# Interface edits in a minibinder against a YbhB/YbcL family protein

The target is a YbhB/YbcL family Raf kinase inhibitor-like protein.

Target sequence: MGIGGCVFQEQPEELSETSKTPMEISSSAFDHEGEIPAIYACDGVSPPLKFSNIPENTKSLVLIMDDPDARELAGYTWVHWLVWNISPSTKGIEEGSVPVDAREGRNGMGTIGYQGPCPPVGRTHRYFFKLYALDIMLDLPEGATKKQLEDAMEGHVLAEAELIGLYSRSGHNVIIL

Starting binder sequence: QEDDEDEDDEGFEDMLDPDKYRKKKRKFVRKEMKKNGLTYEEAAAIFEDFFGTLKELYLKAKQ

This is the structural model for those sequences.
């Protein structure tokens, strides 16, 4: 009886999970955990984003940008940008643009689309750009809220990734006389 | 079950209500004075800068 023929064969040590290349979101304008340039802040336009390693089964992508550090001021996470039904063949989002067939939701200002980081002077907030790969297209109208979007996504997320940008407004260099 | 008080309600419109504005300002100021040693005036200025700026953006966007 051939017993013990597999003793040292392929003891899975710690390899298969650590060698996978997960879905990623990045920006050509700032590094992960780096500073977001001021041209994207407050009344500014959206930053450029790049997506990679999207799962093959993906039917659509979702982007949720929000600021949990605003809870200290507003009492809730501030929504900056909601975009869904992004084509899985999309390699990213160009600066100041939205993919043509995608839809945008309602941000914390009550408007549809992007609203840039605008923390109080002297405070640095973290802005989370969260990318989700879904196995469906969403049937949500333009202007849906973050809660409506998250409810529609439930049970359909294949992968997620995040990019964190930091932003602080300069309150100095103003000449005081 | 979950003791949520609309903590994830994502509307700036809540801050247009003077009573809600004052309540959140008071909560923020007390935390900052206790946690970070700020004076009332320093903490109030931070809160007022944030929401004053957001109010300007909100009004511009609602035109």
């Amino acid at each position: 009886m051939g017993i013990g023929g597999c003793v040292f064969q392929e003891q899975p040590e710690e390899l298969s999970e650590t060698s996978k290349t997960p879905m990623e979101i990045s920006s050509s304008a700032f590094d992960h955990e780096g500073e977001i340039p001021a041209i994207y802040a407050c009344d500014g336009v959206s930053p450029p984003l790049k997506f990679s390693n999207i799962p093959e089964n993906t039917k659509s992508l979702v982007l949720i940008m929000d600021d949990p550090d605003a809870r200290e001021l507003a009492g809730y996470t501030w929504v900056h940008w909601l975009v869904w039904n992004i084509s899985p063949s999309t390699k990213g989002i160009e600066e100041g643009s939205v993919p043509v067939d995608a839809r945008e939701g309602r941000n914390g200002m009550g408007t549809i689309g992007y609203q840039g980081p605008c923390p109080p002077v002297g405070r640095t907030h973290r802005y989370f750009f969260k990318l989700y790969a879904l196995d469906i297209m969403l049937d949500l109208p333009e202007g849906a809220t973050k809660k409506q979007l998250e409810d529609a996504m439930e049970g359909h997320v294949l992968a997620e990734a995040e990019l964190i940008g930091l932003y602080s407004r300069s309150g100095h260099n103003v000449i005081i006389l | 079950q979950e003791d949520d008080e609309d903590e994830d309600d994502e509307g700036f419109e809540d801050m247009l209500d003077p009573d809600k504005y004052r309540k959140k300002k008071r909560k923020f100021v007390r935390k900052e004075m206790k946690k970070n040693g700020l004076t009332y005036e320093e903490a109030a200025a931070i809160f007022e800068d944030f929401f004053g700026t957001l109010k300007e953006l909100y009004l511009k966007a609602k035109q």

All structures and binding outcomes described here are computed predictions, and none has been measured experimentally.

## Helices 2 and 3 and the N-terminal loop

With E32->A, predicted binding comes out far weaker than for the starting design, which remains the template: the best design so far, on which new edits are made. In binder helix 2, E32 forms a salt bridge with target R123 while lying near the like-charged target E72. Alanine makes no lasting contact, which suggests that the bridge is worth more than relief from the repulsion.

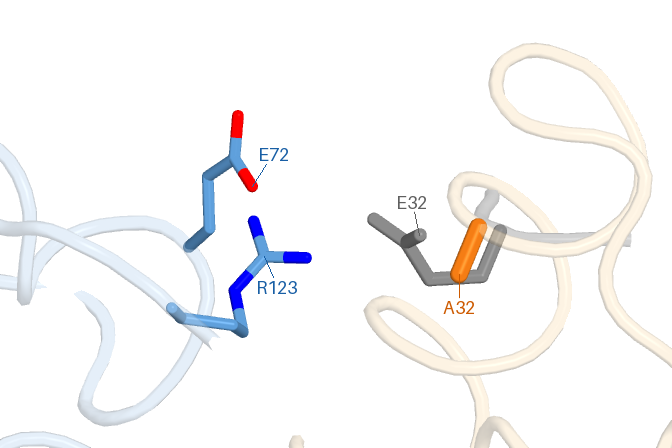
E32->A near target E72 and R123, with the old side chain in gray, the new one in orange and target residues in blue. Each close-up shows one of several predicted models, with close polar atoms joined by dashes; the text counts only contacts that most of the models share.

The edit D9->K is predicted to be a neutral change. Neither side chain holds a contact with the target from this position in the binder's N-terminal loop, which may be why reversing the charge matters little. The template keeps D9.

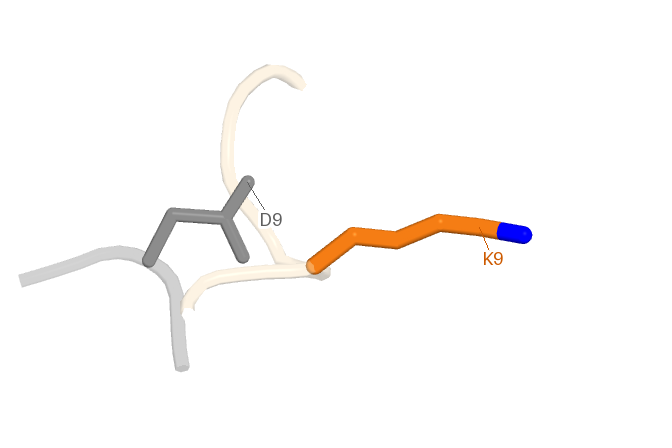
D9->K, with the old binder laid onto the new pose and no target residue near enough to draw.

The L57->R variant looks like a far worse binder than the template in the prediction. L57, in helix 3, rests against target C42, D43 and C118. Arginine adds a salt bridge to target D43, a hydrogen bond to the C42 backbone and contact with M109, but leaves C118. The polar gains apparently fail to make up for replacing a compact hydrophobic side chain.

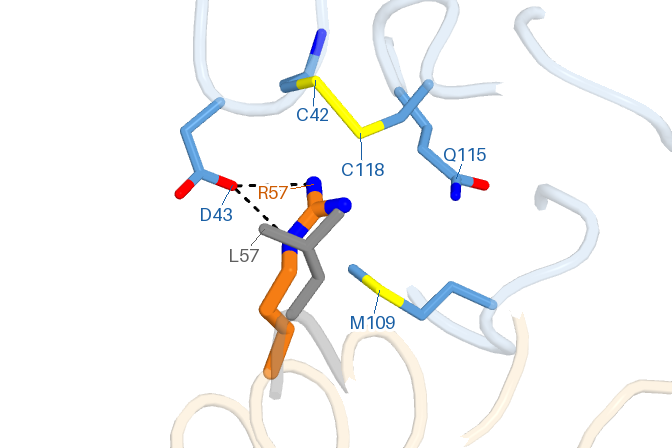
L57->R among target C42, D43, M109, Q115 and C118.

The binder with E7->F + L54->D is predicted to underperform the template by a wide margin. In the template, loop residue E7 only grazes target Y76, while L54 in helix 3 lies against target W78 and M109. The edited binder cannot be placed reliably. A carboxylate on that hydrophobic patch is a plausible cause, although the two edits are not separated.

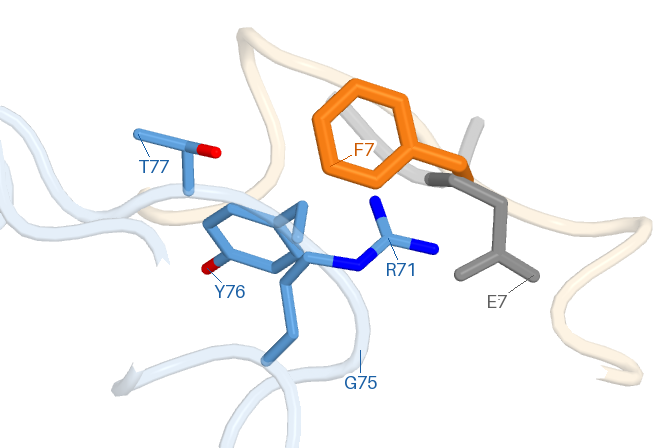
E7->F with target R71, G75, Y76 and T77.

With F12->M + D49->I, computed binding is far weaker than for the template. F12, in helix 1, contacts target W78 and M109 and shares a backbone hydrogen bond with G108. Binder D49, in helix 3, bonds to the target V121 backbone and pairs with R169. Two contact sites change at once and no dependable pose results, so neither edit can be singled out.

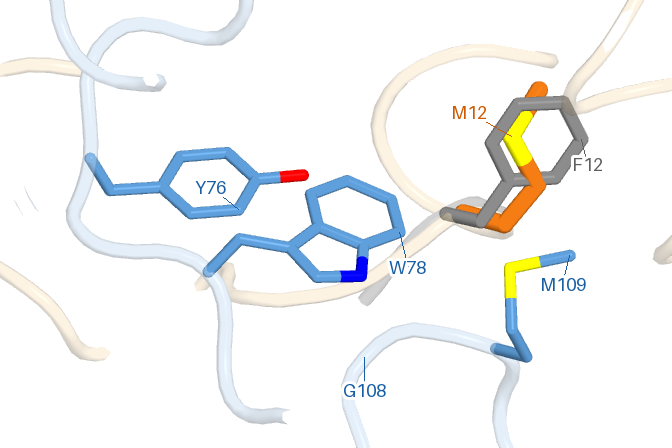
F12->M with target Y76, W78, G108 and M109.

The edit L57->E is expected to give a much worse binder. Leucine's packing against target C42, D43 and C118 gives way to an uncertain pose. Repulsion from target D43 may contribute, but since arginine also fares badly, the simpler inference is that this site prefers a nonpolar residue.

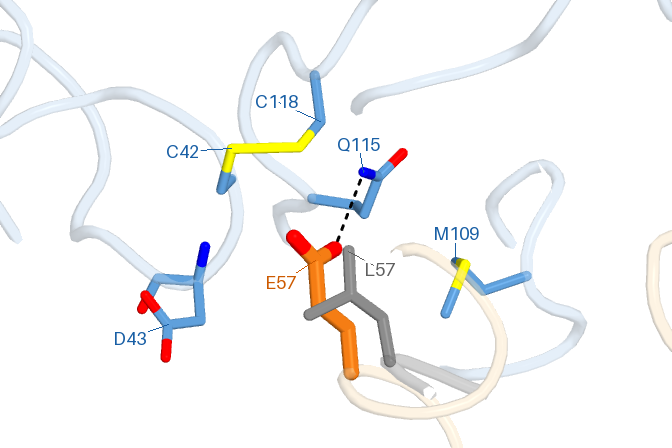
L57->E among target C42, D43, M109, Q115 and C118.

## The aromatic residues around target L73

The F28->Y variant is modelled as neither a better nor a worse binder than the template. Either ring, projecting from helix 2, lies against target E72 and L73, so the hydroxyl appears to add little. Binder D9 picks up a contact with target Y76, and the edit is not carried forward.

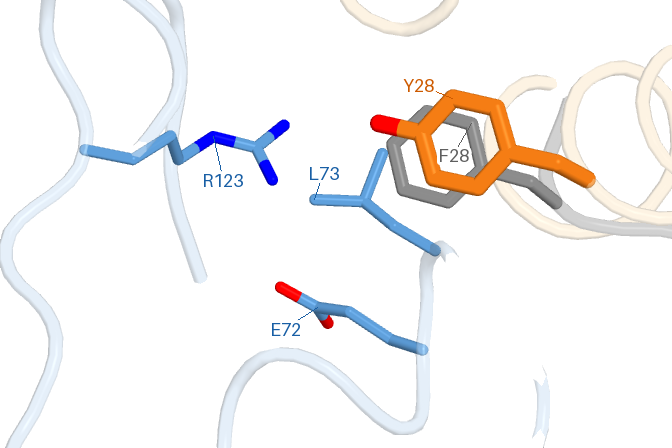
F28->Y with target E72, L73 and R123.

The binder with F50->W is predicted to outbind the template and takes its place. F50, in helix 3, touches target L73, P119 and P120, and tryptophan keeps these while reaching A74 and W78. The larger ring probably fills this hydrophobic site more completely. Elsewhere, binder T53 gains contact with target R169, and binder I46 loses target R123.

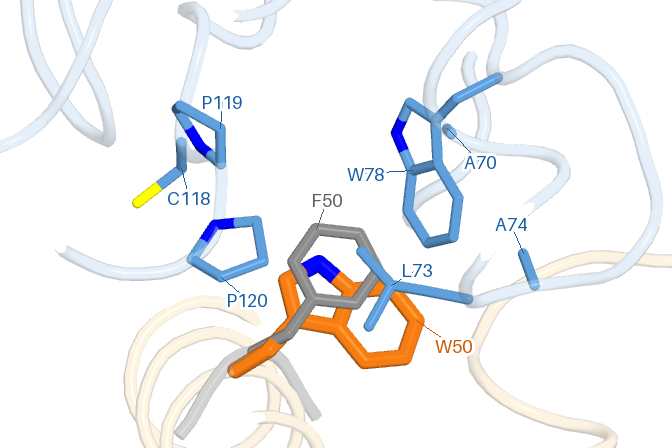
F50->W among target A70, L73, A74, W78, C118, P119 and P120.

With F47->L, predicted binding comes out weaker than for the template, so F47 stays. Both side chains contact target L73 from helix 3, and the contacts alone do not explain the loss.

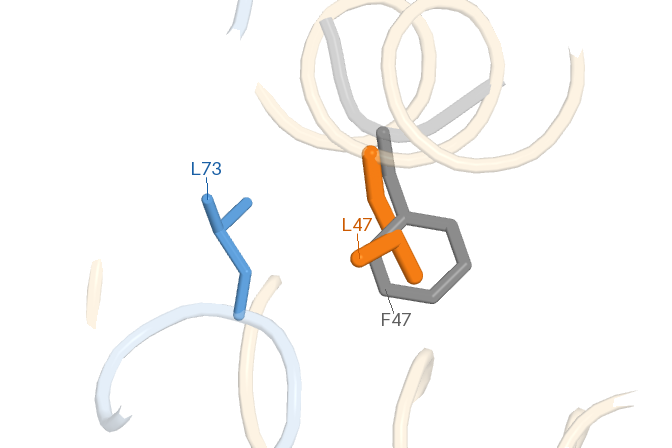
F47->L beside target L73.

## The N-terminal loop and the helical binding face

The pair D8->P + D49->S gives a better predicted binder, and both edits enter the template. Binder D8 only brushes target K147, whereas proline settles against target Y76. At position 49, serine gives up the salt bridge to target R169 but packs against V121 and hydrogen-bonds to its backbone, while the serine's own backbone bonds to R169.

Binder I46, T53 and L54 also gain contacts with target R123, C118 and M109, respectively. Binder E10 and G11 let go of target Y76, and binder L57 of target C118. Proline may stiffen the loop and the small serine may let helix 3 sit closer, but neither edit is tested alone.

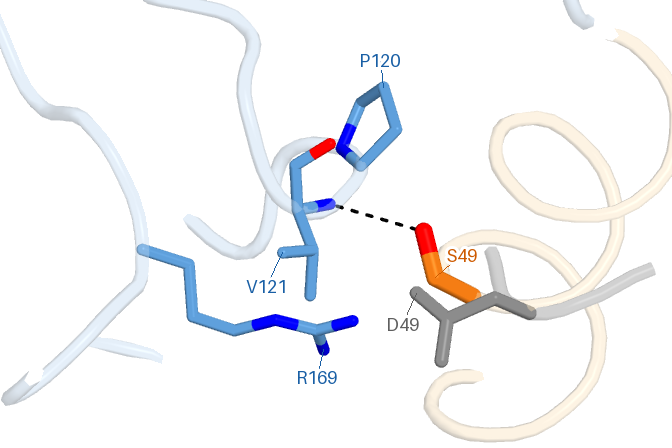
D49->S with target P120, V121 and R169.

The E10->S + L54->N variant looks about equal to the template in predicted binding and is not kept. Loop position 10 hardly meets the target with either residue. N54 loses leucine's contact with target W78, keeps M109 and hydrogen-bonds to the C118 backbone, while binder L57 regains target C118. These gains may offset the lost packing, and a neutral polar residue seems tolerable at 54 in this setting.

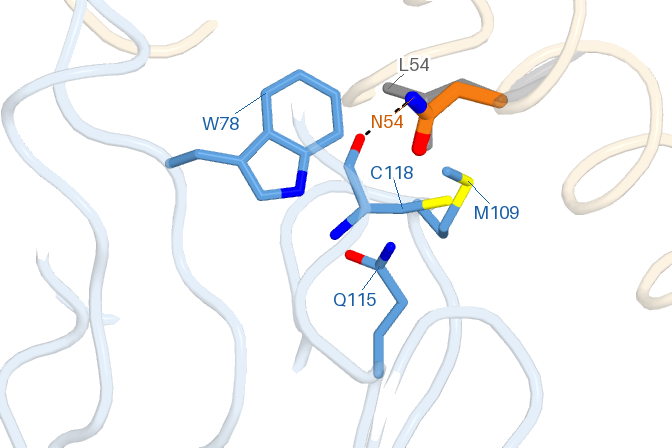
L54->N among target W78, M109, Q115 and C118.

The binder with E7->M + K27->R outbinds the template in the prediction, and both edits are carried forward. E7 contacts only target Y76, while methionine spans Y76, V79 and G108. In helix 2, K27 has no stable partner, but arginine hydrogen-bonds to the backbone of target R71. Binder D3 also comes to rest on target R71 and Y76 and bonds to the T77 backbone. A better anchored loop and the new arginine bond could each contribute.

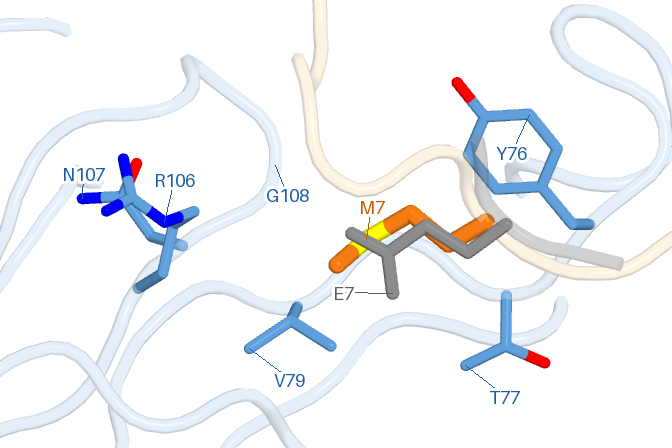
E7->M with target Y76, T77, V79, R106, N107 and G108.

## Contacts along target R71 to V79

With F28->I, modelled binding is far weaker than for the template. Isoleucine keeps target L73 but loses E72. Binder E32 and I46 gain contact with target L73, and binder W50 with target A70, while binder D3 loses its salt bridge to target R71, its packing on Y76 and its bond to the T77 backbone. Given that tyrosine is tolerated, position 28 seems to need an aromatic ring rather than hydrophobicity alone.

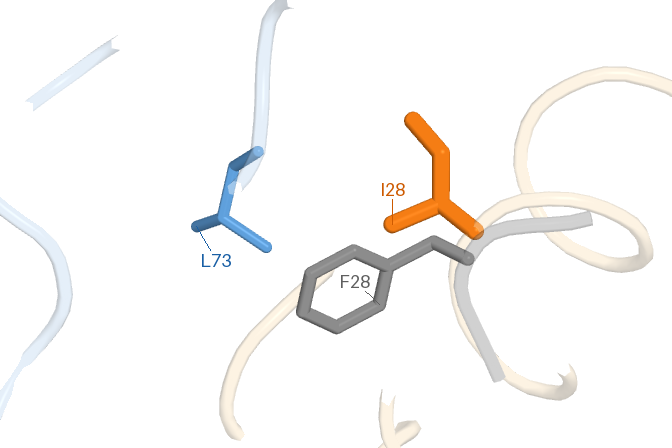
F28->I beside target L73, with the old binder laid onto the new pose.

The edit M15->I is computed to be about neutral and is not adopted. This helix 1 residue exchanges target A74 for W78, and the backbone of binder Q1 gains a hydrogen bond to target R71. One hydrophobic contact appears to substitute for the other.

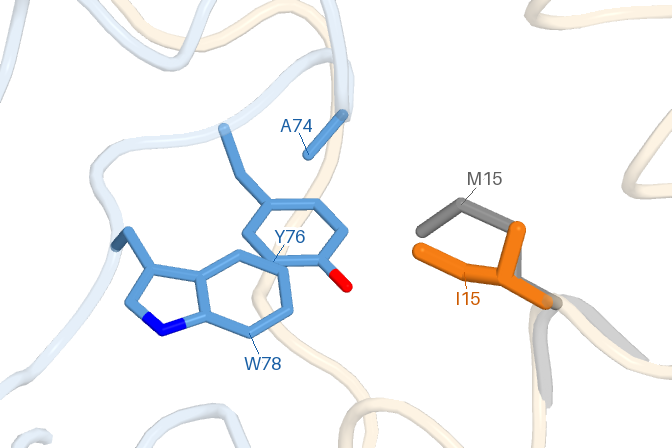
M15->I with target A74, Y76 and W78.

The D4->E + E32->Q variant is predicted to be a far worse binder than the template. Loop residue D4 lies against target G75 and bonds to it backbone to backbone, whereas E4 merely skims target R71. Binder Q32 contacts target L73 and bonds to its backbone, but the salt bridge to R123 is gone. The pose shifts, and binder D3 loses target R71 and Y76. New hydrogen bonds from the backbones of binder D9 and F12 to target R106 and M109 evidently do not compensate. The result agrees with E32->A, although D4->E may share responsibility.

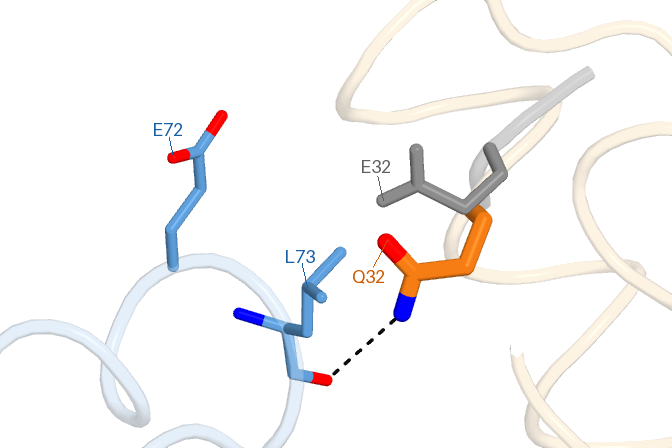
E32->Q near target E72 and L73, with the old binder laid onto the new pose.

The binder with E2->M matches the template in predicted binding, and E2 stays. Either residue only grazes target R71, so this position at the tip of the loop probably contributes little.

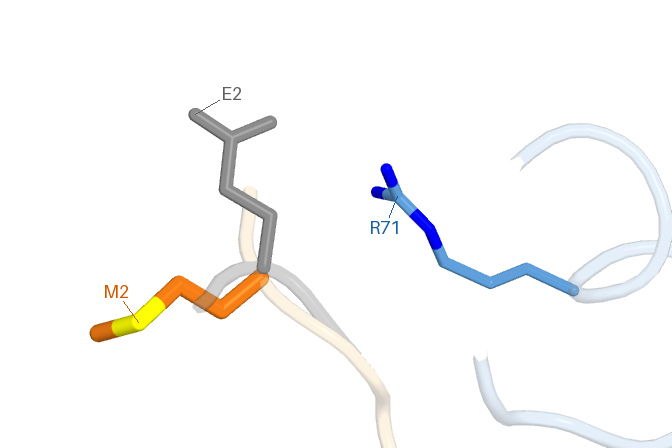
E2->M beside target R71.

With M7->D + E32->Q, predicted binding comes out far weaker than for the template. Aspartate keeps none of methionine's contacts with target Y76, V79 and G108, and glutamine again trades the target R123 bridge for L73. The binder shifts, its W50, F51 and Y58 gaining target A70, W78 and T111 as its D3 releases target R71 and Y76. Either edit could be costly, but every design lacking E32 fares badly, which points to a role for its charge.

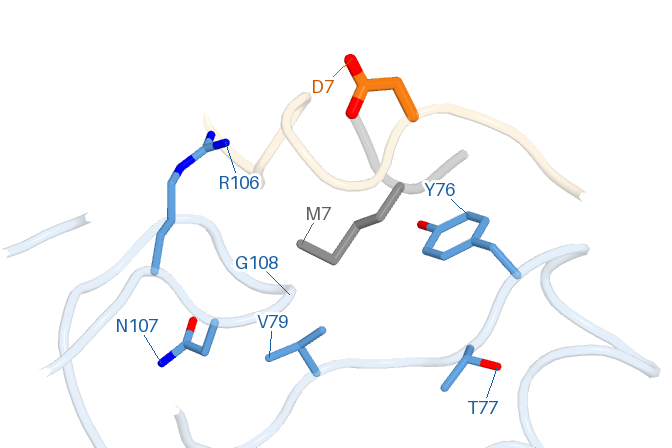
M7->D with target Y76, T77, V79, R106, N107 and G108.

## The whole interface

The best design carries E7->M + D8->P + K27->R + D49->S + F50->W. It is predicted to bind far better than the starting design, and its interface is modelled with confidence.

Final binder sequence: QEDDEDMPDEGFEDMLDPDKYRKKKRRFVRKEMKKNGLTYEEAAAIFESWFGTLKELYLKAKQ

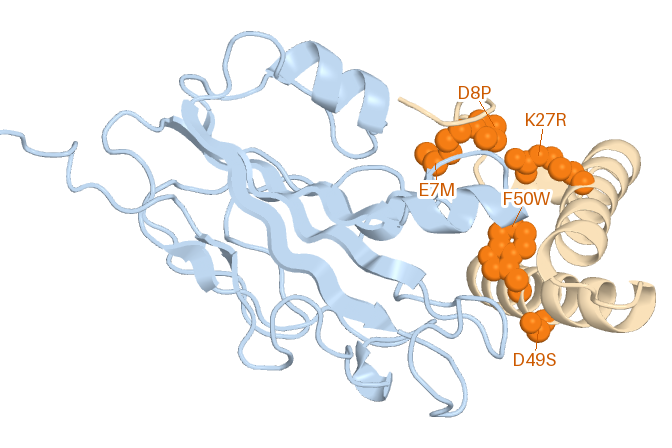
The final complex, with the target in pale blue, the binder in pale orange and side chains that differ from the start as orange spheres.

The predictions favor aromatic binder residues around target L73: phenylalanine or tyrosine at 28, phenylalanine at 47, and tryptophan at 50, which also reaches target W78, P119 and P120. F50->W is the only gain traced to a single edit. Around this core, they favor glutamate at 32 to pair with target R123, and leucine at 57 against target C42 and D43. Binder F12 and L54 cover target W78 and M109, with asparagine apparently tolerated at 54.

In the N-terminal loop, the predictions favor nonpolar residues against target Y76, though only as parts of pairs: M7 with R27, and P8 with the small, polar S49. Binder D3, D4 and E5 attach the loop to target R71 and G75 to T77, while binder positions 2, 9, 10 and 15 accept the edits tried. The predictions argue against removing the charge at 32, placing either charge at 57, or replacing the rings at 28 and 47 with branched aliphatic side chains. Aspartate at 7 or 54 is also suspect, on the weaker evidence of paired edits.